# Reading a nanobody interface, mutation by mutation

The starting design was a 122-residue nanobody set against loops of D,D-heptose 1,7-bisphosphate phosphatase from Rhodanobacteraceae. All structures and binding effects described here came from computation, and none should be taken as an experimental result.

Target sequence: MTGRRALFLDKDGVINVDHVYVCTPERTDFISGIFGLCRAATAHGYLNVVVTNQAGIARGYYAERDFLSYMDWVRDEFRKHGAQLDAVYHCPHHPRHGIGEYLRDCECRKPKPGMVLAAQRELGVDLAGSLLLGDKPSDLEAGKAAGVGRCIEMRVVQNGGFARPCLDSAAVQDVFHLLANQTR

Starting nanobody: QVQLVESGGGSAQPGGSLRLSCAVSGSKFVPIYMGWFRQAPGKQRELVARINPLIGKINYADSVKGRFTISRDNGWNTVYLQSNSLKPEDSAVYYCNVQEARDRDNPPLSYWGQGTQVTVSS

Folding the sequences together gives this model.
């Protein structure tokens, strides 16, 4: 039997509005629909796995420990909404703009597949049966390079008369369809 | 375009206090650093106090620790420097500084106020 399937998620632009270097609750605006999408993935047996570039750590704008503590808070917020994030992978490096050990041409920074491949090794994920949801070409490229079965581009849109951003309904429907149709 | 306007400078006696304010206006931006520098005649401009709004961390120059307090309002519209126990050595032009990020690919842009004079009598 193959490993468990995952829904790989970018953070900035998928989970939260991309206000650049978001790493505190005060600056976090969750994107409408993300909790429901993650609940659906869990209900269909998928792991929800975050894969995120965090070059702010490389640039020294916040510490890696600050980001890790922030992600603990994010996971608690998901639980409060009946959802869960099963793992979080981050790249703290940058090949040109890093401080100390974070100045590195690493294998984990998207579009390289290192974080997705780490999830495969550590969680036993079946990548061919898995999905990736990202808002940038580098996200999709990372998933494709790792062998993720379906990589879906997500955009954040304004919802009519509301100022609150929400996930692109077409992309959300594609994900729901794929989740429902991958019966075992 | 970000604009910075300092106020609250002036004269004080040794041991006195002044409260500096920096009003920040312009288009919406993401501040990485907000703070105060100072420059006395014949000296280089030096950091006095700086806050990192991304995580709420504050740094002070050793020469002002325990005497000066940096703060901000909600929304990053005003940055304050409460300057207590003033010494003649604190006499300088004080400059507000904001560094902002517009994206992850470029270095921050840096903005400076016009400066406000602080003079502590000897």
């Amino acid at each position: 039997m193959t490993g468990r399937r995952a829904l790989f998620l970018d953070k900035d632009g998928v989970i939260n509005v991309d206000h650049v270097y978001v790493c505190t609750p005060e600056r976090t605006d969750f994107i409408s629909g993300i909790f429901g999408l993650c609940r659906a993935a869990t209900a269909h047996g998928y792991l929800n796995v975050v894969v995120t570039n965090q070059a702010g750590i490389a640039r020294g704008y916040y510490a890696e420990r600050d980001f890790l503590s922030y992600m603990d808070w994010v996971r608690d917020e998901f639980r409060k909404h009946g959802a869960q994030l099963d793992a979080v992978y981050h790249c703290p490096h940058h090949p040109r703009h890093g401080i100390g050990e974070y100045l590195r041409d690493c294998e984990c920074r998207k579009p390289k597949p290192g974080m997705v491949l780490a999830a495969q090794r550590e969680l036993g994920v079946d990548l061919a049966g898995s999905l990736l949801l990202g808002d940038k070409p580098s996200d999709l490229e990372a998933g494709k390079a790792a062998g993720v079965g379906r990589c879906i581009e997500m955009r954040v849109v304004q919802n009519g008369g509301f100022a609150r951003p929400c996930l692109d309904s077409a992309a959300v429907q594609d994900v729901f369809h794929l989740l429902a149709n991958q019966t075992r | 375009q970000v604009q910075l306007v300092e106020s609250g400078g002036g004269s004080a006696q040794p041991g006195g206090s002044l409260r500096l304010s920096c009003a920040v206006s312009g288009s919406k931006f993401v501040p990485i650093y907000m703070g105060w520098f100072r420059q006395a005649p014949g000296k280089q401009r030096e950091l006095v106090a700086r806050i990192n709004p991304l995580i709420g961390k504050i740094n002070y120059a050793d020469s002002v620790k325990g005497r000066f307090t940096i703060s901000r309002d909600n929304g990053w519209n005003t940055v304050y420097l409460q300057s207590n126990s003033l010494k003649p050595e604190d006499s300088a032009v004080y400059y507000c500084n904001v560094q902002e990020a517009r994206d992850r690919d470029n270095p921050p842009l840096s903005y400076w106020g016009q400066g406000t004079q602080v003079t502590v009598s000897s």

Residues are numbered sequentially along each chain, without an antibody numbering scheme. In CDR1, V30 rested on target V20 and I32 on target Y61. In CDR2, N52 hydrogen-bonded to the backbone of target Y61, L54 lay against target Y21 and Y61, and I55 met target Y62. In CDR3, A101 touched target Y21, while R104 reached toward target D12 and D18. Framework R72 formed a salt bridge with target E26.

Each trial mutated the incumbent, the best design up to that point.

## Trial 1: V30Q

With V30Q, predicted binding improved. Valine had offered only a nonpolar contact with target V20. The longer glutamine lay along target R27 and hydrogen-bonded to it, suggesting that this CDR1 position could make use of a polar partner. The variant became the incumbent.

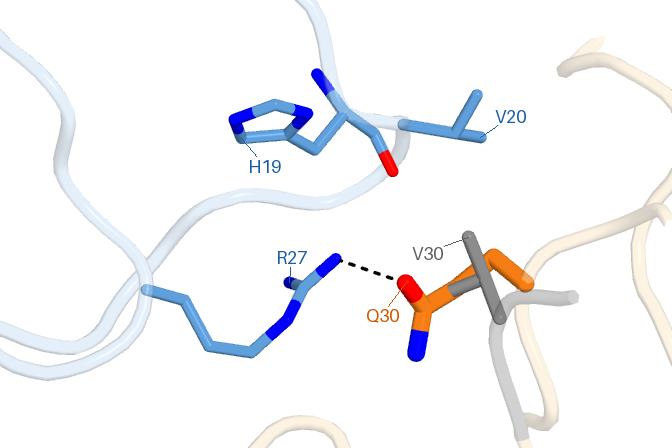
V30Q near target H19, V20 and R27, with the old side chain gray, the new one orange and target residues blue. Each close-up shows one of several predicted models, with close polar atoms joined by dashes; the text follows the consensus of the predictions, so the two can differ.

## Trial 2: D103N

Set against the incumbent, D103N was predicted to be equivalent. Aspartate and asparagine both merely grazed target V20 and Y21, so the charge at this CDR3 position seemed to matter little. D103 stayed.

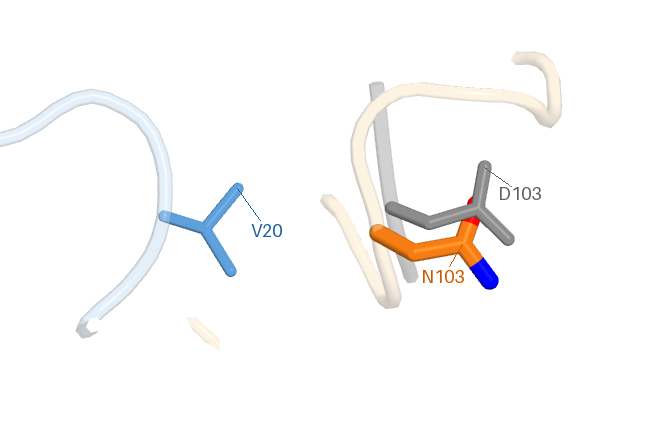
D103N beside target V20.

## Trial 3: Y33D

My read on Y33D was a probable loss in predicted affinity. The CDR1 tyrosine had rested against target Y61, whereas aspartate made no lasting contact. A short, charged side chain was presumably a poor substitute for a broad ring beside another aromatic. Y33 was retained.

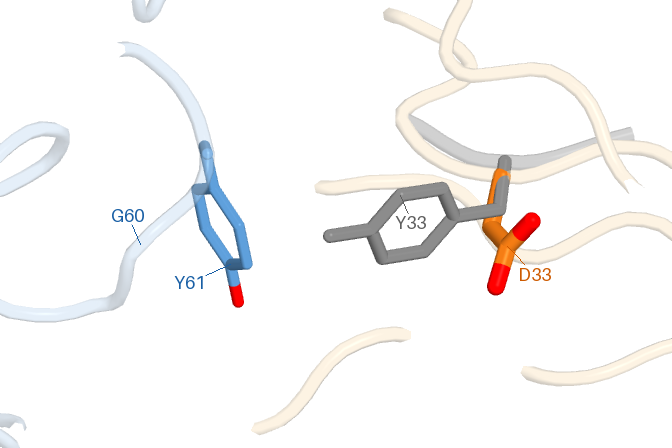
Y33D with target G60 and Y61.

## Trial 4: R104T

R104T left the nanobody a stronger binder in the model. The CDR3 arginine had formed salt bridges with target D12 and D18, leaned on target V20 and Y21, and made a backbone hydrogen bond to target R59. It had also sat near the like charge of target K136. Threonine kept only the Y21 contact, while binder Q30 picked up target V20.

Salt bridges must repay the cost of stripping water from charged groups. That cost, with repulsion from K136, may have outweighed what arginine offered. T104 was carried forward.

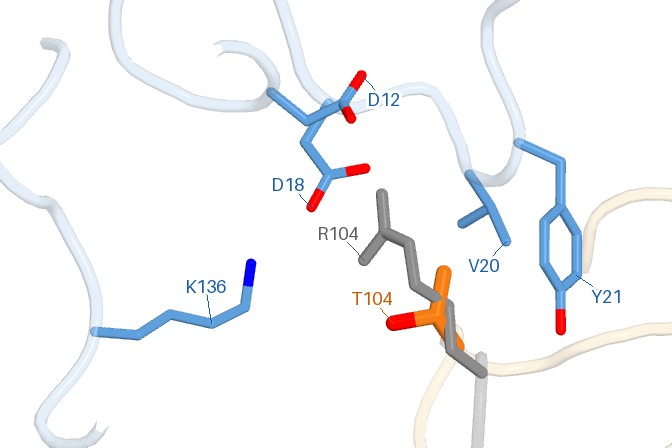
R104T among target D12, D18, V20, Y21 and K136.

## Trial 5: Q30Y, L54Y and I55L

When it came to Q30Y, L54Y and I55L together, predicted binding got much worse. Y30 still touched target R27, but lost target V20 and hydrogen-bonded to target H19 instead. In CDR2, position 54 left target Y21 and Y61 for T24, E26 and R27, and position 55 moved from target T24 to Y62. Binder T104 gained a backbone hydrogen bond to target R59.

Losing leucine's fit against two tyrosines was a plausible cost, though no mutation was isolated. The incumbent stood.

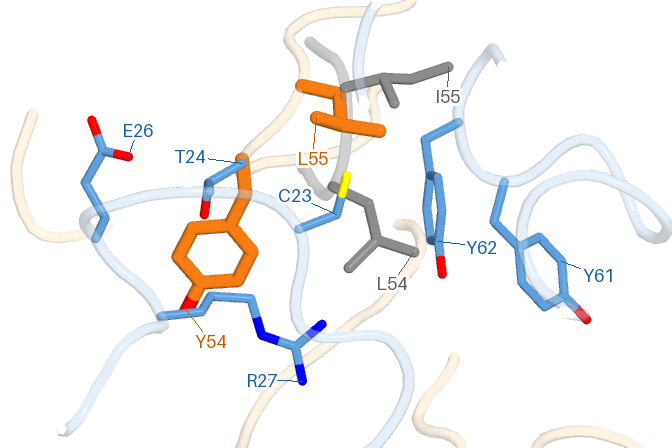
L54Y and I55L near target C23, T24, E26, R27, Y61 and Y62, with the old binder laid onto the new pose.

## Trial 6: Q30G

Compared with the incumbent, Q30G was predicted to be far weaker. Glycine lost glutamine's contacts with target V20 and R27, hydrogen bond included. The neighbors shifted: binder F29 met target V20, L54 met target R27, and I55 traded target T24 for D66. These contacts apparently could not replace a side chain at position 30, and glycine may also have loosened CDR1. Q30 stayed.

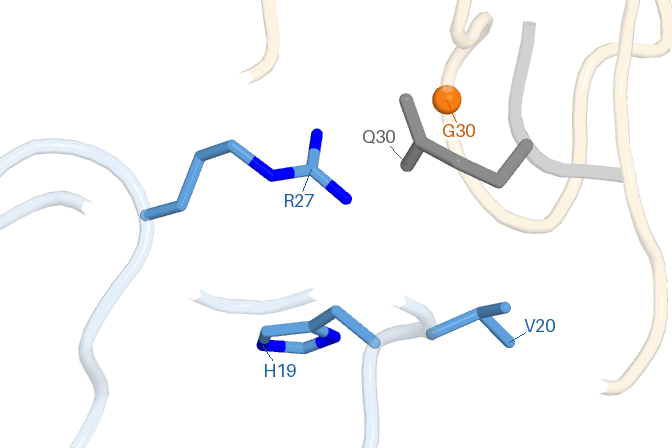
Q30G near target H19, V20 and R27.

## Trial 7: N52Y, P53E and N106Q

I read N52Y, P53E and N106Q as a large loss in predicted affinity. Tyrosine gave up asparagine's hydrogen bond to the backbone of target Y61 and found no stable replacement. Position 53 only brushed target R27, before and after. In CDR3, Q106 turned a faint contact with target R59 into a backbone hydrogen bond, while binder I32 lost target Y21.

The missing N52 bond was a reasonable suspect, but the mutations could not be separated. None was kept.

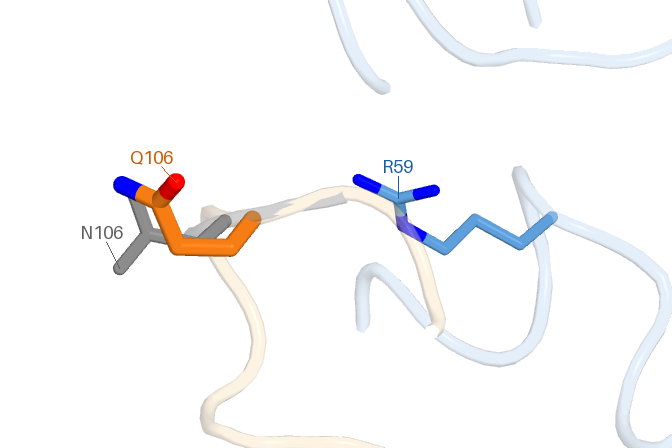
N106Q beside target R59.

## Trial 8: Q30E, I32E and D105L

Q30E, I32E and D105L left a much weaker predicted binder. The variant could not be placed reliably on the target, so its contacts were unknown. Previously, Q30 had engaged target V20 and R27, I32 had lain against target Y21 and Y61, and CDR3's D105 had formed a salt bridge with target R109. Putting a charge against aromatic rings or removing that bridge could each have hurt. The incumbent was unchanged.

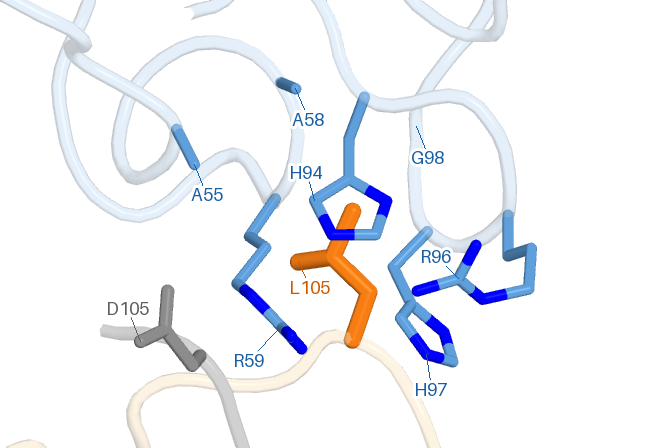
D105L near target A55, A58, R59, H94, R96, H97 and G98, with the variant laid onto the earlier design's pose.

## Trial 9: Q30V, Y33L and D105Q

With Q30V, Y33L and D105Q, modelled binding got worse. Valine kept target V20 but lost target R27. Leucine failed to hold tyrosine's contact with target Y61, and Q105 skimmed target R59 in place of the salt bridge to R109. Binder I32 also lost target Y21. Trials 1 and 3 made positions 30 and 33 plausible contributors, although their shares were unresolved. The variant was dropped.

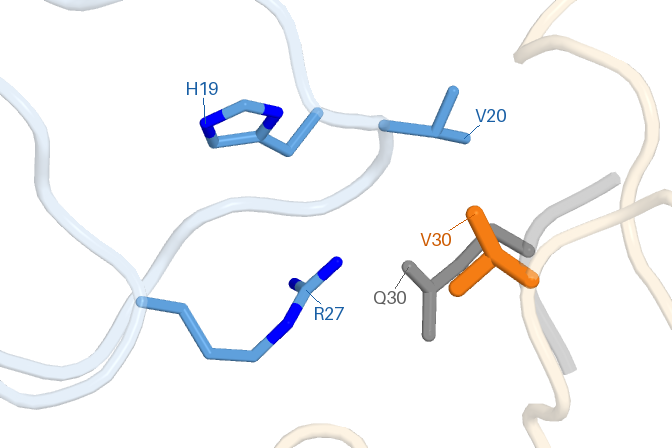
Q30V near target H19, V20 and R27.

## Trial 10: Q30T, P31K and R102K

Against the incumbent, Q30T, P31K and R102K came out stronger in the prediction. Threonine exchanged glutamine's contacts with target V20 and R27 for a hydrogen bond to the backbone of target H19. Position 31 remained without a steady partner, position 102 still just brushed target V20, and binder I55 lost target T24.

A short hydroxyl side chain can form such a bond with little loss of flexibility. However, replacing proline could also have altered CDR1, so credit belonged to the set. All three entered the incumbent.

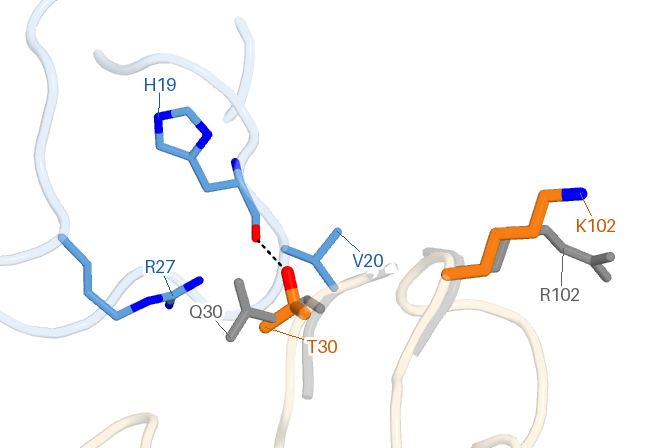
Q30T and R102K with target H19, V20 and R27.

## Trial 11: A101T, N106L and P108I

My read on A101T, N106L and P108I, all in CDR3, was a probable drop in predicted affinity. Threonine met target Y21 as alanine had. Leucine lost the backbone hydrogen bond that N106 by then made to target R59, while isoleucine sat more firmly on target Y61 than proline had. Binder T30 gained target V20, and I55 regained target T24.

The added contacts did not explain the decline, though the lost bond or a changed loop shape might have. The incumbent remained.

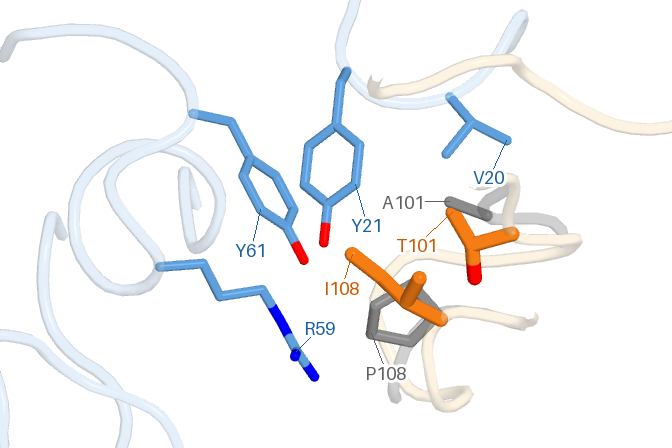
A101T and P108I with target V20, Y21, R59 and Y61.

## Trial 12: Q99E

Q99E left the nanobody an equally good binder, as modelled. Neither side chain at this CDR3 position had a persistent target contact, so the new charge probably had little to act on. Q99 was retained.

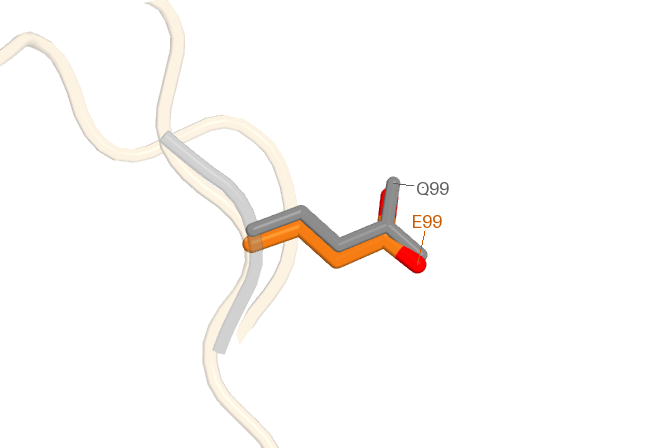
Q99E, with no target residue close enough to draw.

## Trial 13: F29Y

As for F29Y, predicted binding stayed about where it was. Neither CDR1 ring engaged the target steadily, and the added hydroxyl found no partner there. The incumbent kept F29.

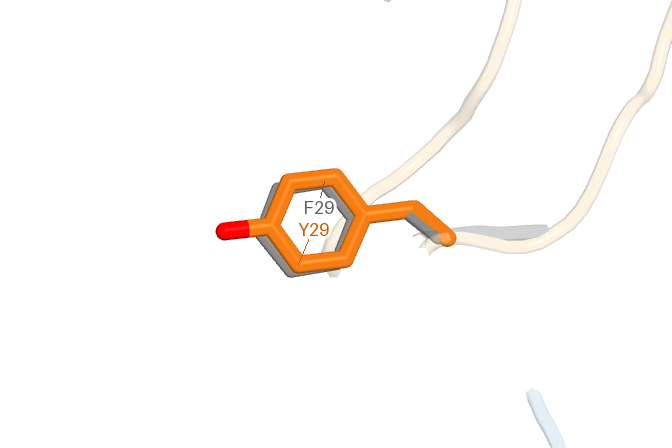
F29Y, with no target residue near enough to show.

## Trial 14: F29Y, P53A and I55H

Measured against the incumbent in the model, F29Y, P53A and I55H were stronger. Y29 again had no steady contact, and A53 grazed target R27 as proline had. Histidine preserved isoleucine's contact with target Y62 and added a hydrogen bond to the backbone of target Y61. Elsewhere, binder K57 formed a salt bridge with target D66, T30 gained target V20, and I32 lost target Y21.

Since F29Y alone had been neutral, the CDR2 pair probably mattered more. Histidine's ring can both pack and hydrogen-bond, but its effect was not separated from P53A. All three were carried forward.

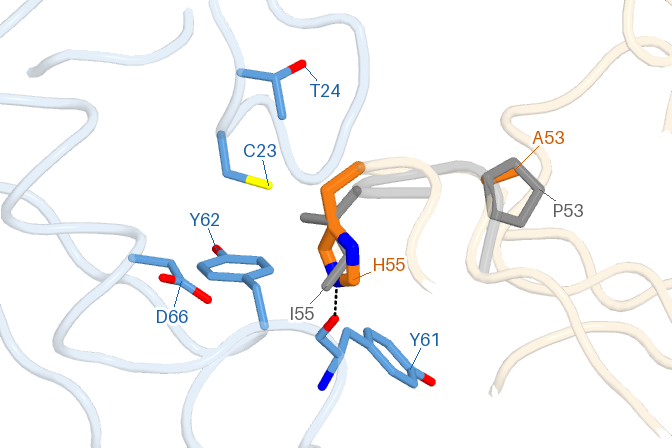
I55H and P53A with target C23, T24, Y61, Y62 and D66.

## Trial 15: T30S

I read T30S as probably no real difference in predicted affinity. Serine preserved both the hydrogen bond to the backbone of target H19 and the contact with target V20, suggesting that threonine's methyl group was dispensable. T30 stayed.

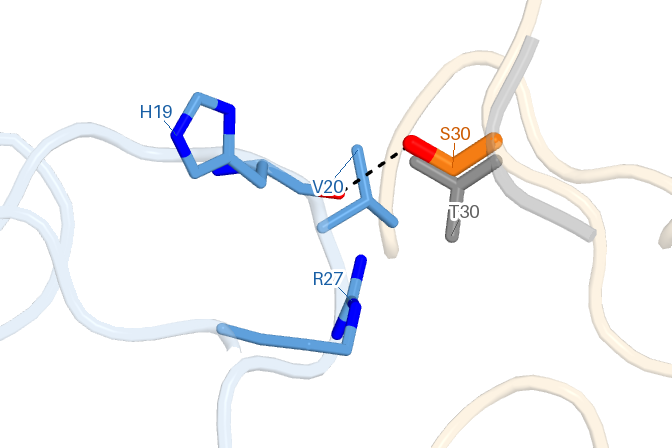
T30S near target H19, V20 and R27.

## Trial 16: A101W

A101W left the nanobody a far weaker binder by prediction. Alanine had fitted against target Y21, but the tryptophan variant yielded no trustworthy placement. The bulky ring was probably too large for that space, although there were no contacts to confirm it. A101 was kept.

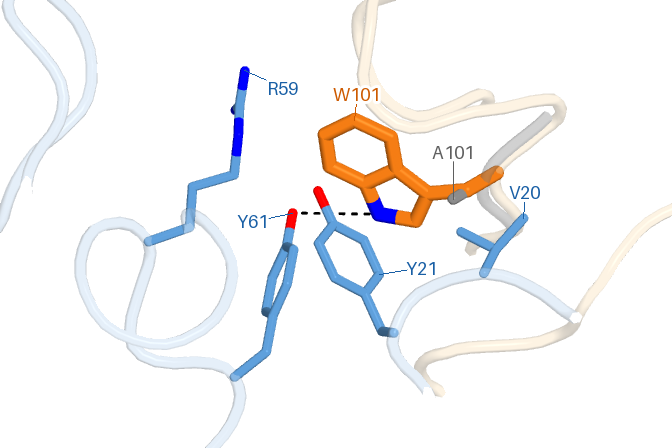
A101W with target V20, Y21, R59 and Y61.

## The final design and what the target wants

The best design came from trial 14, with a confidently modelled interface and much better predicted binding than the start. It carried F29Y, V30T, P31K, P53A, I55H, R102K and R104T.

Final nanobody: QVQLVESGGGSAQPGGSLRLSCAVSGSKYTKIYMGWFRQAPGKQRELVARINALHGKINYADSVKGRFTISRDNGWNTVYLQSNSLKPEDSAVYYCNVQEAKDTDNPPLSYWGQGTQVTVSS

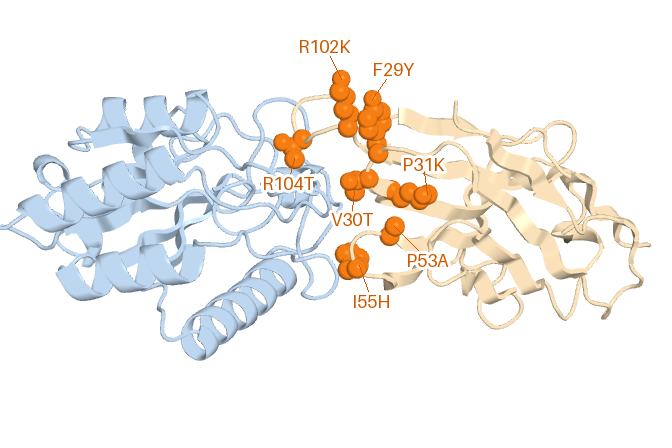
The final complex, with the target pale blue, the binder pale orange and side chains that differ from the start as orange spheres.

The predictions favored covering the target's tyrosines: binder I32, Y33 and L54 against Y61, and L54, A101 and T104 against Y21. That meant an aromatic ring at 33, aliphatic side chains at 32 and 54, a small one at 101, and threonine over arginine at 104.

They also favored hydrogen bonds to the target's backbone, from threonine or serine at binder position 30 to H19, and from N52 and H55 to Y61. H55 also covered target Y62, and K57 paired with target D66. The preferences at 32, 52, 54 and 55 were less certain because those positions changed only in combinations.

Conservative changes at binder positions 29, 99 and 103 made little predicted difference. The predictions argued against glycine at 30, aspartate at 33, tryptophan at 101, and keeping arginine at 104 merely for its salt bridges.